Biochemist: The target is the FAD assembly factor SdhE from Cardiobacteriaceae: MNPRLAWLSRRGIKELDIVLQSYLQDDYADAPPAEQQAFASLLEYQDPDILDRLFHGVEDSNAQIAALVVRLRGR

The starting binder is a nanobody, numbered sequentially: EVQLVESGGGLVKPGGSLRLSCAASGRSISTANLAWFRQAPGKEREFVSAIFWTGETLYADSVKGRFTISRDNAKNSLYLQMNSLRAEDTAVYYCAARVVLTSGGTRYSEIYWGQGTLVTVSS

Structural biologist: Every structure and outcome here is predicted; nothing is measured.

Biochemist: The first step is Arg98His, in the binder's CDR3. Arg98 rests against target Arg11, despite their like charges. How does affinity respond?

Structural biologist: Predicted affinity falls sharply. His98 contacts target Trp7 and Arg11, and two hydrogen bonds appear elsewhere, but binder Phe47 loses target Trp7 and binder Leu58 loses target Ala6. Disturbed packing may outweigh any relief from repulsion.

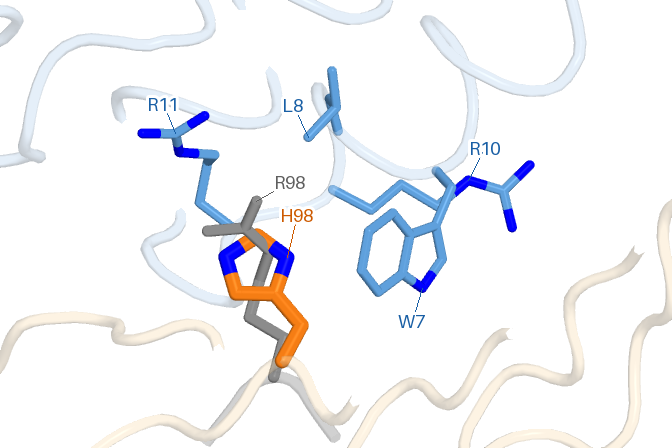
Arg98His beside target Trp7 and Arg11, with the old side chain gray, the new one orange and target residues blue. The close-ups each come from a single predicted structure, whose polar contacts are dashed; the discussion ignores those that don't recur across predictions.

Biochemist: Suppose the template, our best design so far, acquires Arg98Lys + Val100Ile. Val100, also in CDR3, lies against target Gly12. Which way does binding move?

Structural biologist: Far downward, most likely. Lys98 touches target Trp7 and hydrogen-bonds to the backbone of Trp7 and Arg10, but leaves Arg11, while Ile100 keeps Gly12. Either mutation could be responsible.

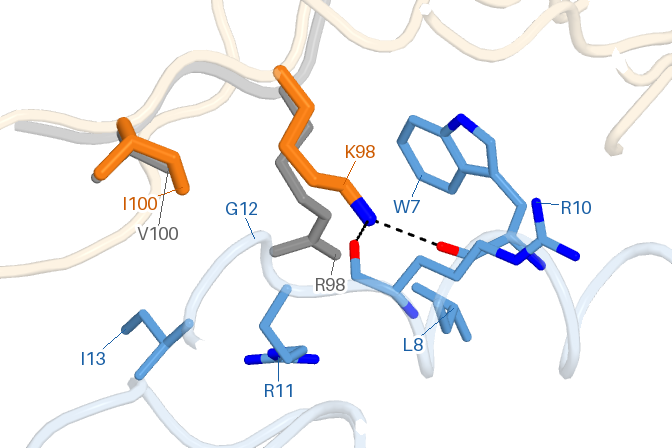
Arg98Lys + Val100Ile near target Trp7, Arg10, Arg11 and Gly12.

Biochemist: Does Asn33Leu + Ile111Met improve binding? Asn33 in CDR1 grazes target Trp7 and Arg10, and Ile111 in CDR3 leans on that tryptophan.

Structural biologist: No, predicted binding is much worse. No reliable binding arrangement emerges, so contacts cannot explain why.

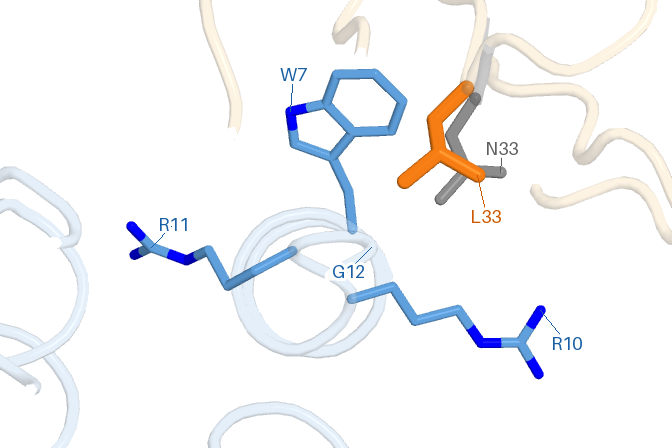
Asn33Leu near target Trp7 and Arg10.

Biochemist: What is the effect of Arg98Lys + Ser109Thr? Arg98 meets target Arg11, while Ser109 in CDR3 hydrogen-bonds to target Asp47 through both backbone and side chain.

Structural biologist: Negative, and strongly so, in the prediction. The binder's placement is uncertain. Both Lys98 variants fare badly, though neither isolates that mutation.

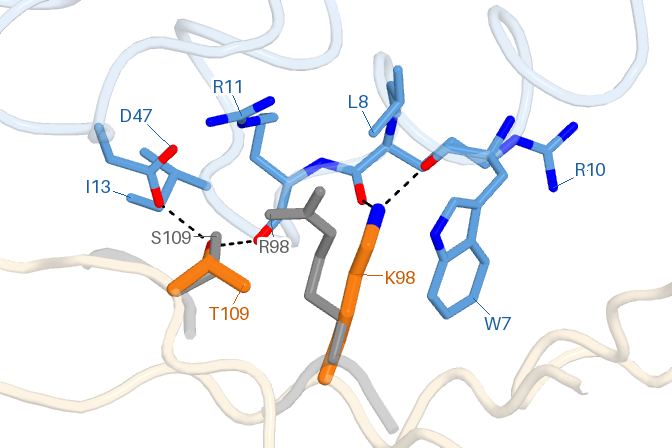
Arg98Lys + Ser109Thr near target Trp7, Arg11 and Asp47.

Biochemist: Evaluate Glu56Gln + Arg107Tyr. Glu56 in CDR2 forms a salt bridge with target Arg10, and Arg107 in CDR3 lies against target Ile13.

Structural biologist: Computed affinity decreases. Gln56 offers Arg10 a hydrogen bond without a countercharge, and Tyr107 hardly reaches Ile13. Both losses may contribute.

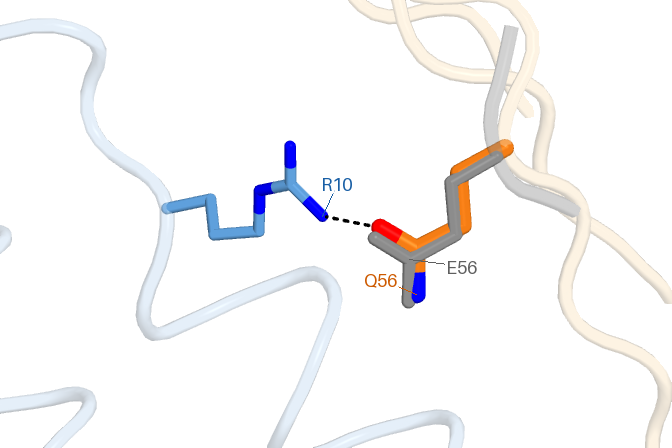
Glu56Gln beside target Arg10.

Biochemist: Where would binding go with Phe52Val + Glu56Arg? Phe52 in CDR2 contacts target Trp7 and Arg10, the partner of binder Glu56.

Structural biologist: Steeply downward, the prediction says, with no dependable complex. Plausibly, valine covers less surface and the new arginine repels Arg10.

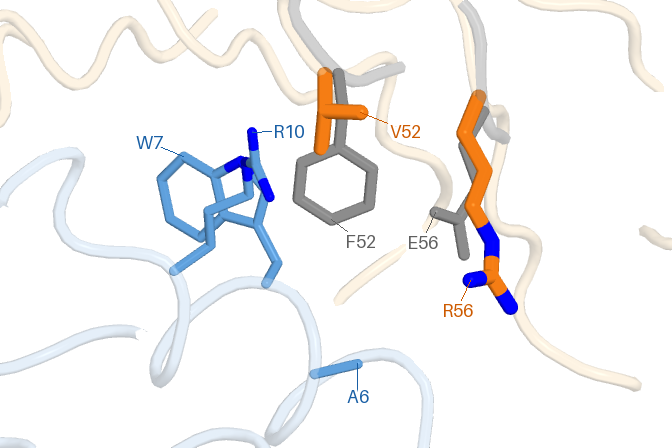
Phe52Val + Glu56Arg near target Ala6, Trp7 and Arg10.

Biochemist: Does Arg107Tyr + Ser109Asn help? The old residues engage target Ile13 and Asp47, respectively.

Structural biologist: No, expected binding is far weaker. Without a trustworthy structure, the cause stays open.

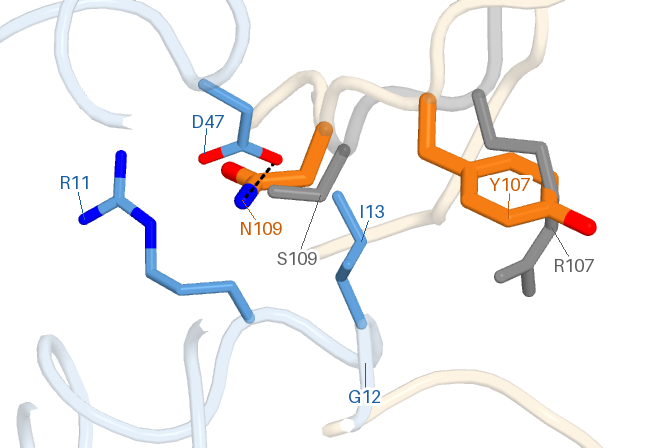
Arg107Tyr + Ser109Asn near target Ile13 and Asp47.

Biochemist: Your short verdict on Leu58Val? This CDR2 leucine touches Pro3 and Ala6 in a target helix.

Structural biologist: Positive for predicted binding, so this becomes the template. Val58 keeps Pro3, while binder Phe52 takes over the contact with Ala6. The shorter side chain may let CDR2 settle better against the helix.

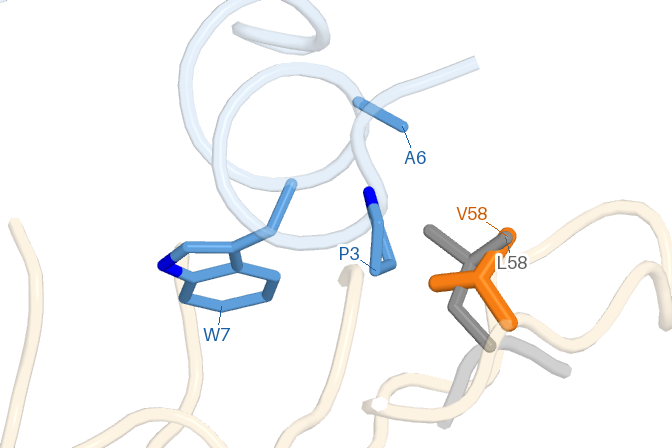
Leu58Val beside target Pro3, Ala6 and Trp7.

Biochemist: Assess Leu34Asp + Ser109Gly. Leu34 in CDR1 only brushes target Trp7, and Ser109 bonds twice to target Asp47.

Structural biologist: Modelled affinity drops greatly. Asp34 still only brushes Trp7, and Gly109 retains just the backbone bond. Losing the hydroxyl may matter, as may putting charge at a position that usually faces the nanobody's core.

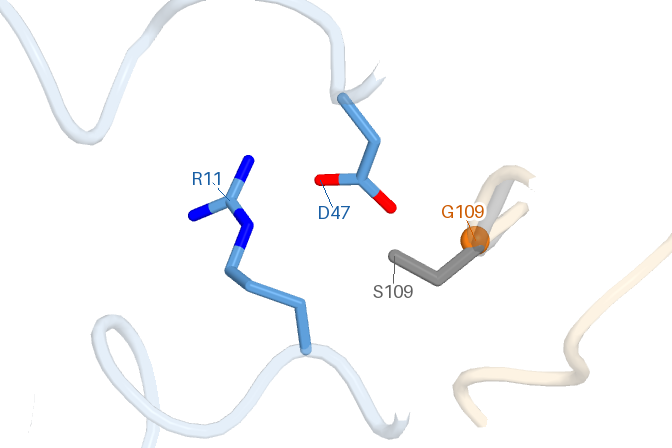
Ser109Gly near target Arg11 and Asp47.

Biochemist: If the template takes Glu56Lys, replacing the partner of target Arg10, where does binding head?

Structural biologist: Downward, by the prediction. Lys56 puts positive charge beside Arg10, presumably turning attraction into repulsion.

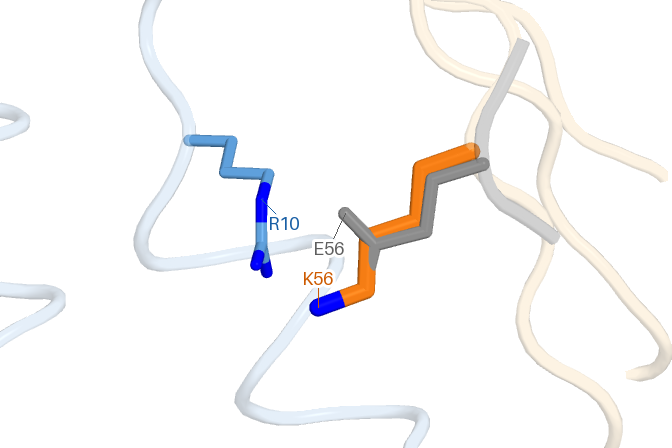
Glu56Lys beside target Arg10.

Biochemist: Does Arg98Asp make a better binder? In this template, Arg98 contacts target Trp7 as well as Arg11.

Structural biologist: No, computed binding is much poorer, with no convincing placement. An opposite charge looks attractive beside Arg11, but aspartate probably lacks the reach and packing surface of arginine.

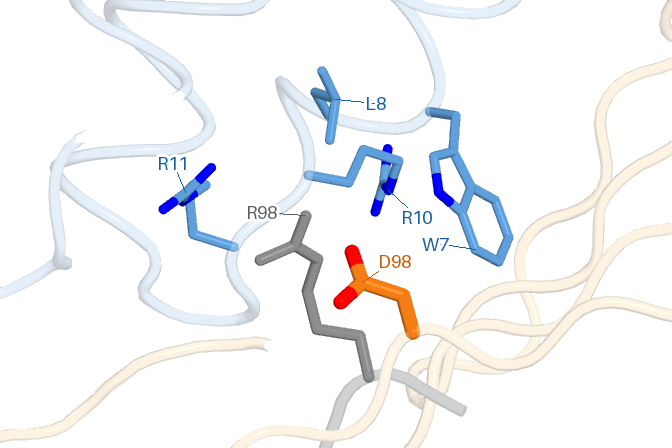
Arg98Asp near target Trp7 and Arg11.

Biochemist: Briefly, what does Ala96Phe do? Ala96 in CDR3 now makes only marginal contact with target Trp7.

Structural biologist: The predicted effect is very negative, and the complex is unresolved. I suspect there is no room for another ring beside Trp7.

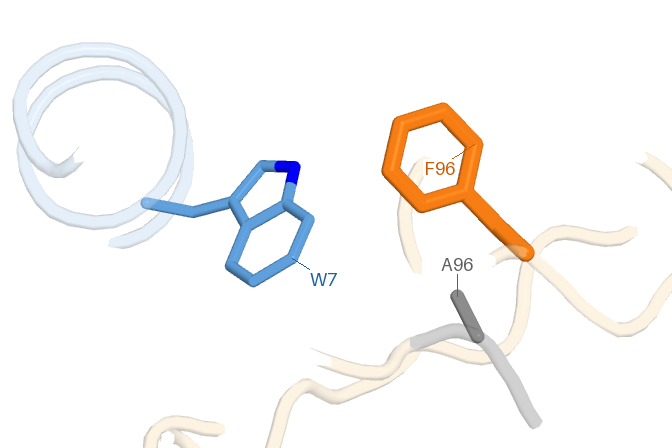
Ala96Phe beside target Trp7.

Biochemist: How does Phe52Ile affect affinity? At this step, Phe52 sits against target Ala6, Trp7 and Arg10.

Structural biologist: Expected affinity decreases steeply, and the binder finds no reliable position. A branched aliphatic group apparently cannot replace the broad aromatic face.

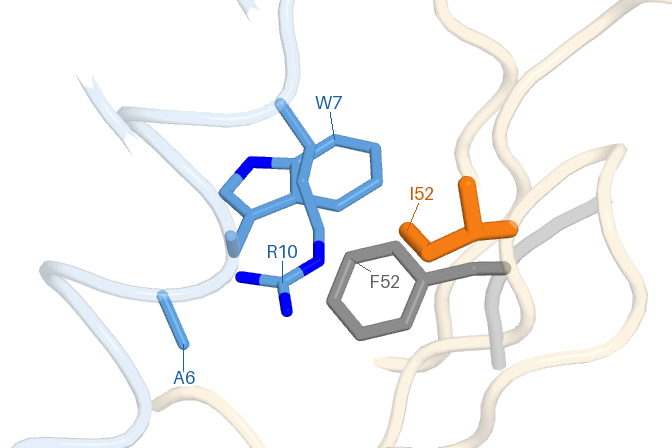
Phe52Ile near target Ala6, Trp7 and Arg10.

Biochemist: Imagine Glu56Ile, again at the salt bridge to target Arg10. Which direction?

Structural biologist: Binding is predicted to go down. Ile56 scarcely meets Arg10. As with lysine, the missing negative charge is the likely cost.

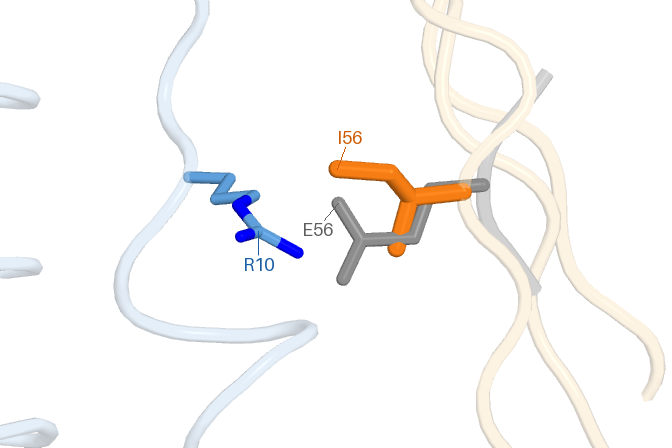
Glu56Ile beside target Arg10.

Biochemist: Is binding better with Glu56Asp + Ser109Phe? The originals pair with target Arg10 and Asp47.

Structural biologist: No, it is modelled as far worse. Asp56 preserves the salt bridge. Phe109 trades both Asp47 bonds for packing against target Arg11 and a backbone bond to target Gln46, and binder Val100 loses target Gly12. The bulky ring may displace CDR3, though this step cannot separate the mutations.

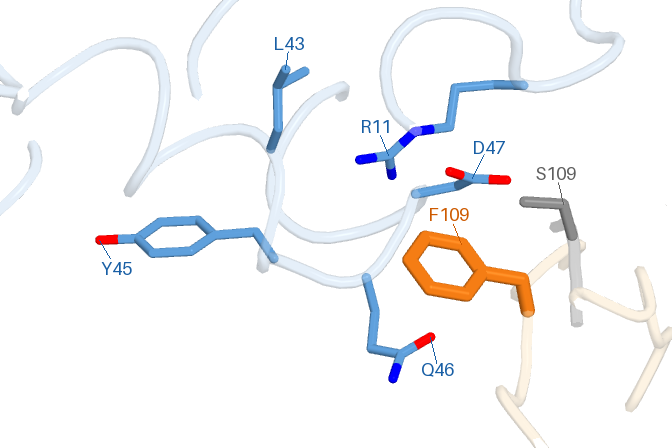
Ser109Phe near target Arg11, Gln46 and Asp47.

Biochemist: A verdict on Phe52Val + Arg98Tyr? Between them, the old residues touch target Ala6, Trp7, Arg10 and Arg11.

Structural biologist: Negative, by a wide predicted margin. There are no dependable contacts to interpret, but altering two neighbours of Trp7 may disrupt its packing.

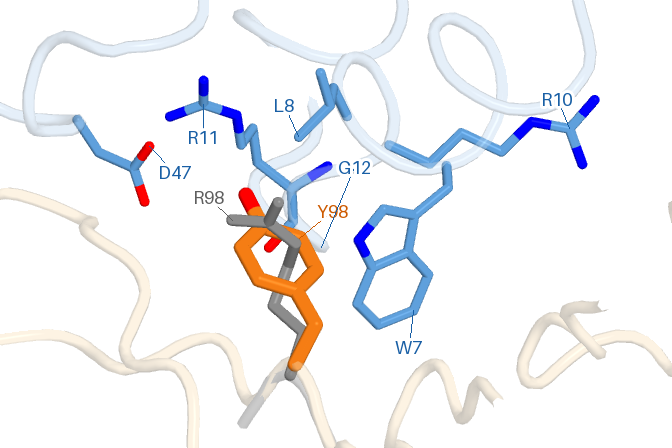
Arg98Tyr, laid onto the earlier design's pose, near target Trp7, Arg10 and Arg11.

Biochemist: Evaluate Tyr108Trp + Ile111Val, both in CDR3. Tyr108 rests on target Pro48, while Ile111 now just skims target Trp7.

Structural biologist: Predicted affinity increases, and both mutations are kept. Trp108 stays on Pro48, Val111 packs against Trp7, and binder Ser109 gains a hydrogen bond to the backbone of target Arg11. A broader ring and a smaller neighbour may seat the loop better, but neither earns the credit alone.

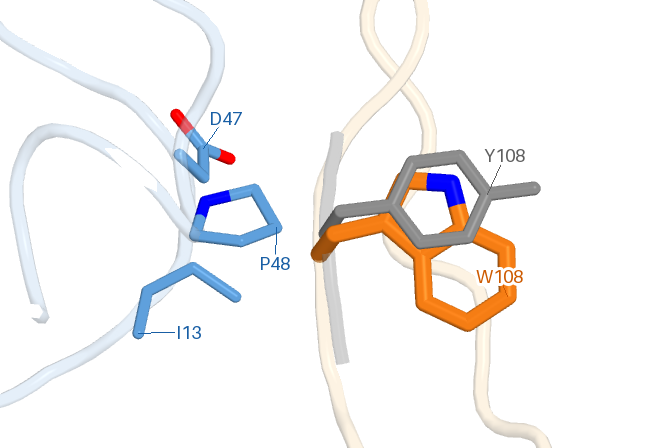
Tyr108Trp near target Ile13, Asp47 and Pro48.

Biochemist: Which design is best overall?

Structural biologist: Leu58Val + Tyr108Trp + Ile111Val, which has a confidently modelled interface and is predicted to bind better than the start: EVQLVESGGGLVKPGGSLRLSCAASGRSISTANLAWFRQAPGKEREFVSAIFWTGETVYADSVKGRFTISRDNAKNSLYLQMNSLRAEDTAVYYCAARVVLTSGGTRWSEVYWGQGTLVTVSS

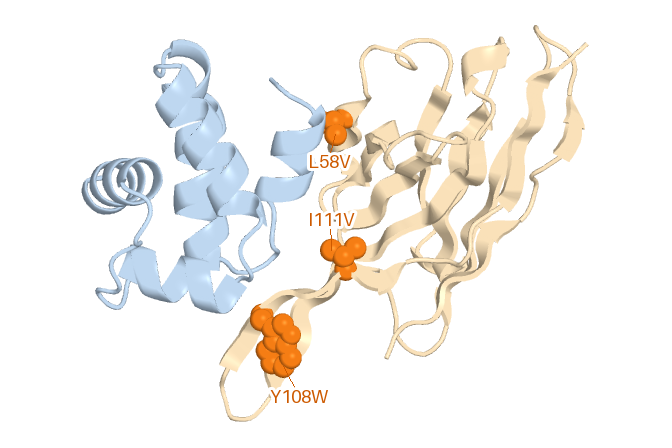
The final complex, with the target pale blue, the binder pale orange and side chains that differ from the start as orange spheres.

Biochemist: So what does this target want from a binder?

Structural biologist: The predictions favor a snug, largely hydrophobic pocket around target Trp7. The binder builds it from aromatic Phe37, Phe47 and Phe52 and compact Ala35, Ala50 and Val111, with Asn33 and Arg98 alongside. They also favor an acidic binder residue at 56 for target Arg10, and a small hydroxyl, Ser109, for target Asp47. At the edges, binder Val58 suits target Pro3, binder Val100 and Arg107 cover target Ile13, and binder Trp108, tried only with Val111, covers target Pro48.

On the binder, they argue against bulk at 96, losing the ring at 52 and removing the negative charge at 56. Every replacement of Ser109 fares badly, though always with a second mutation. They also favor keeping Arg98: despite the like charge nearby, every variant that replaces it is predicted to bind far worse.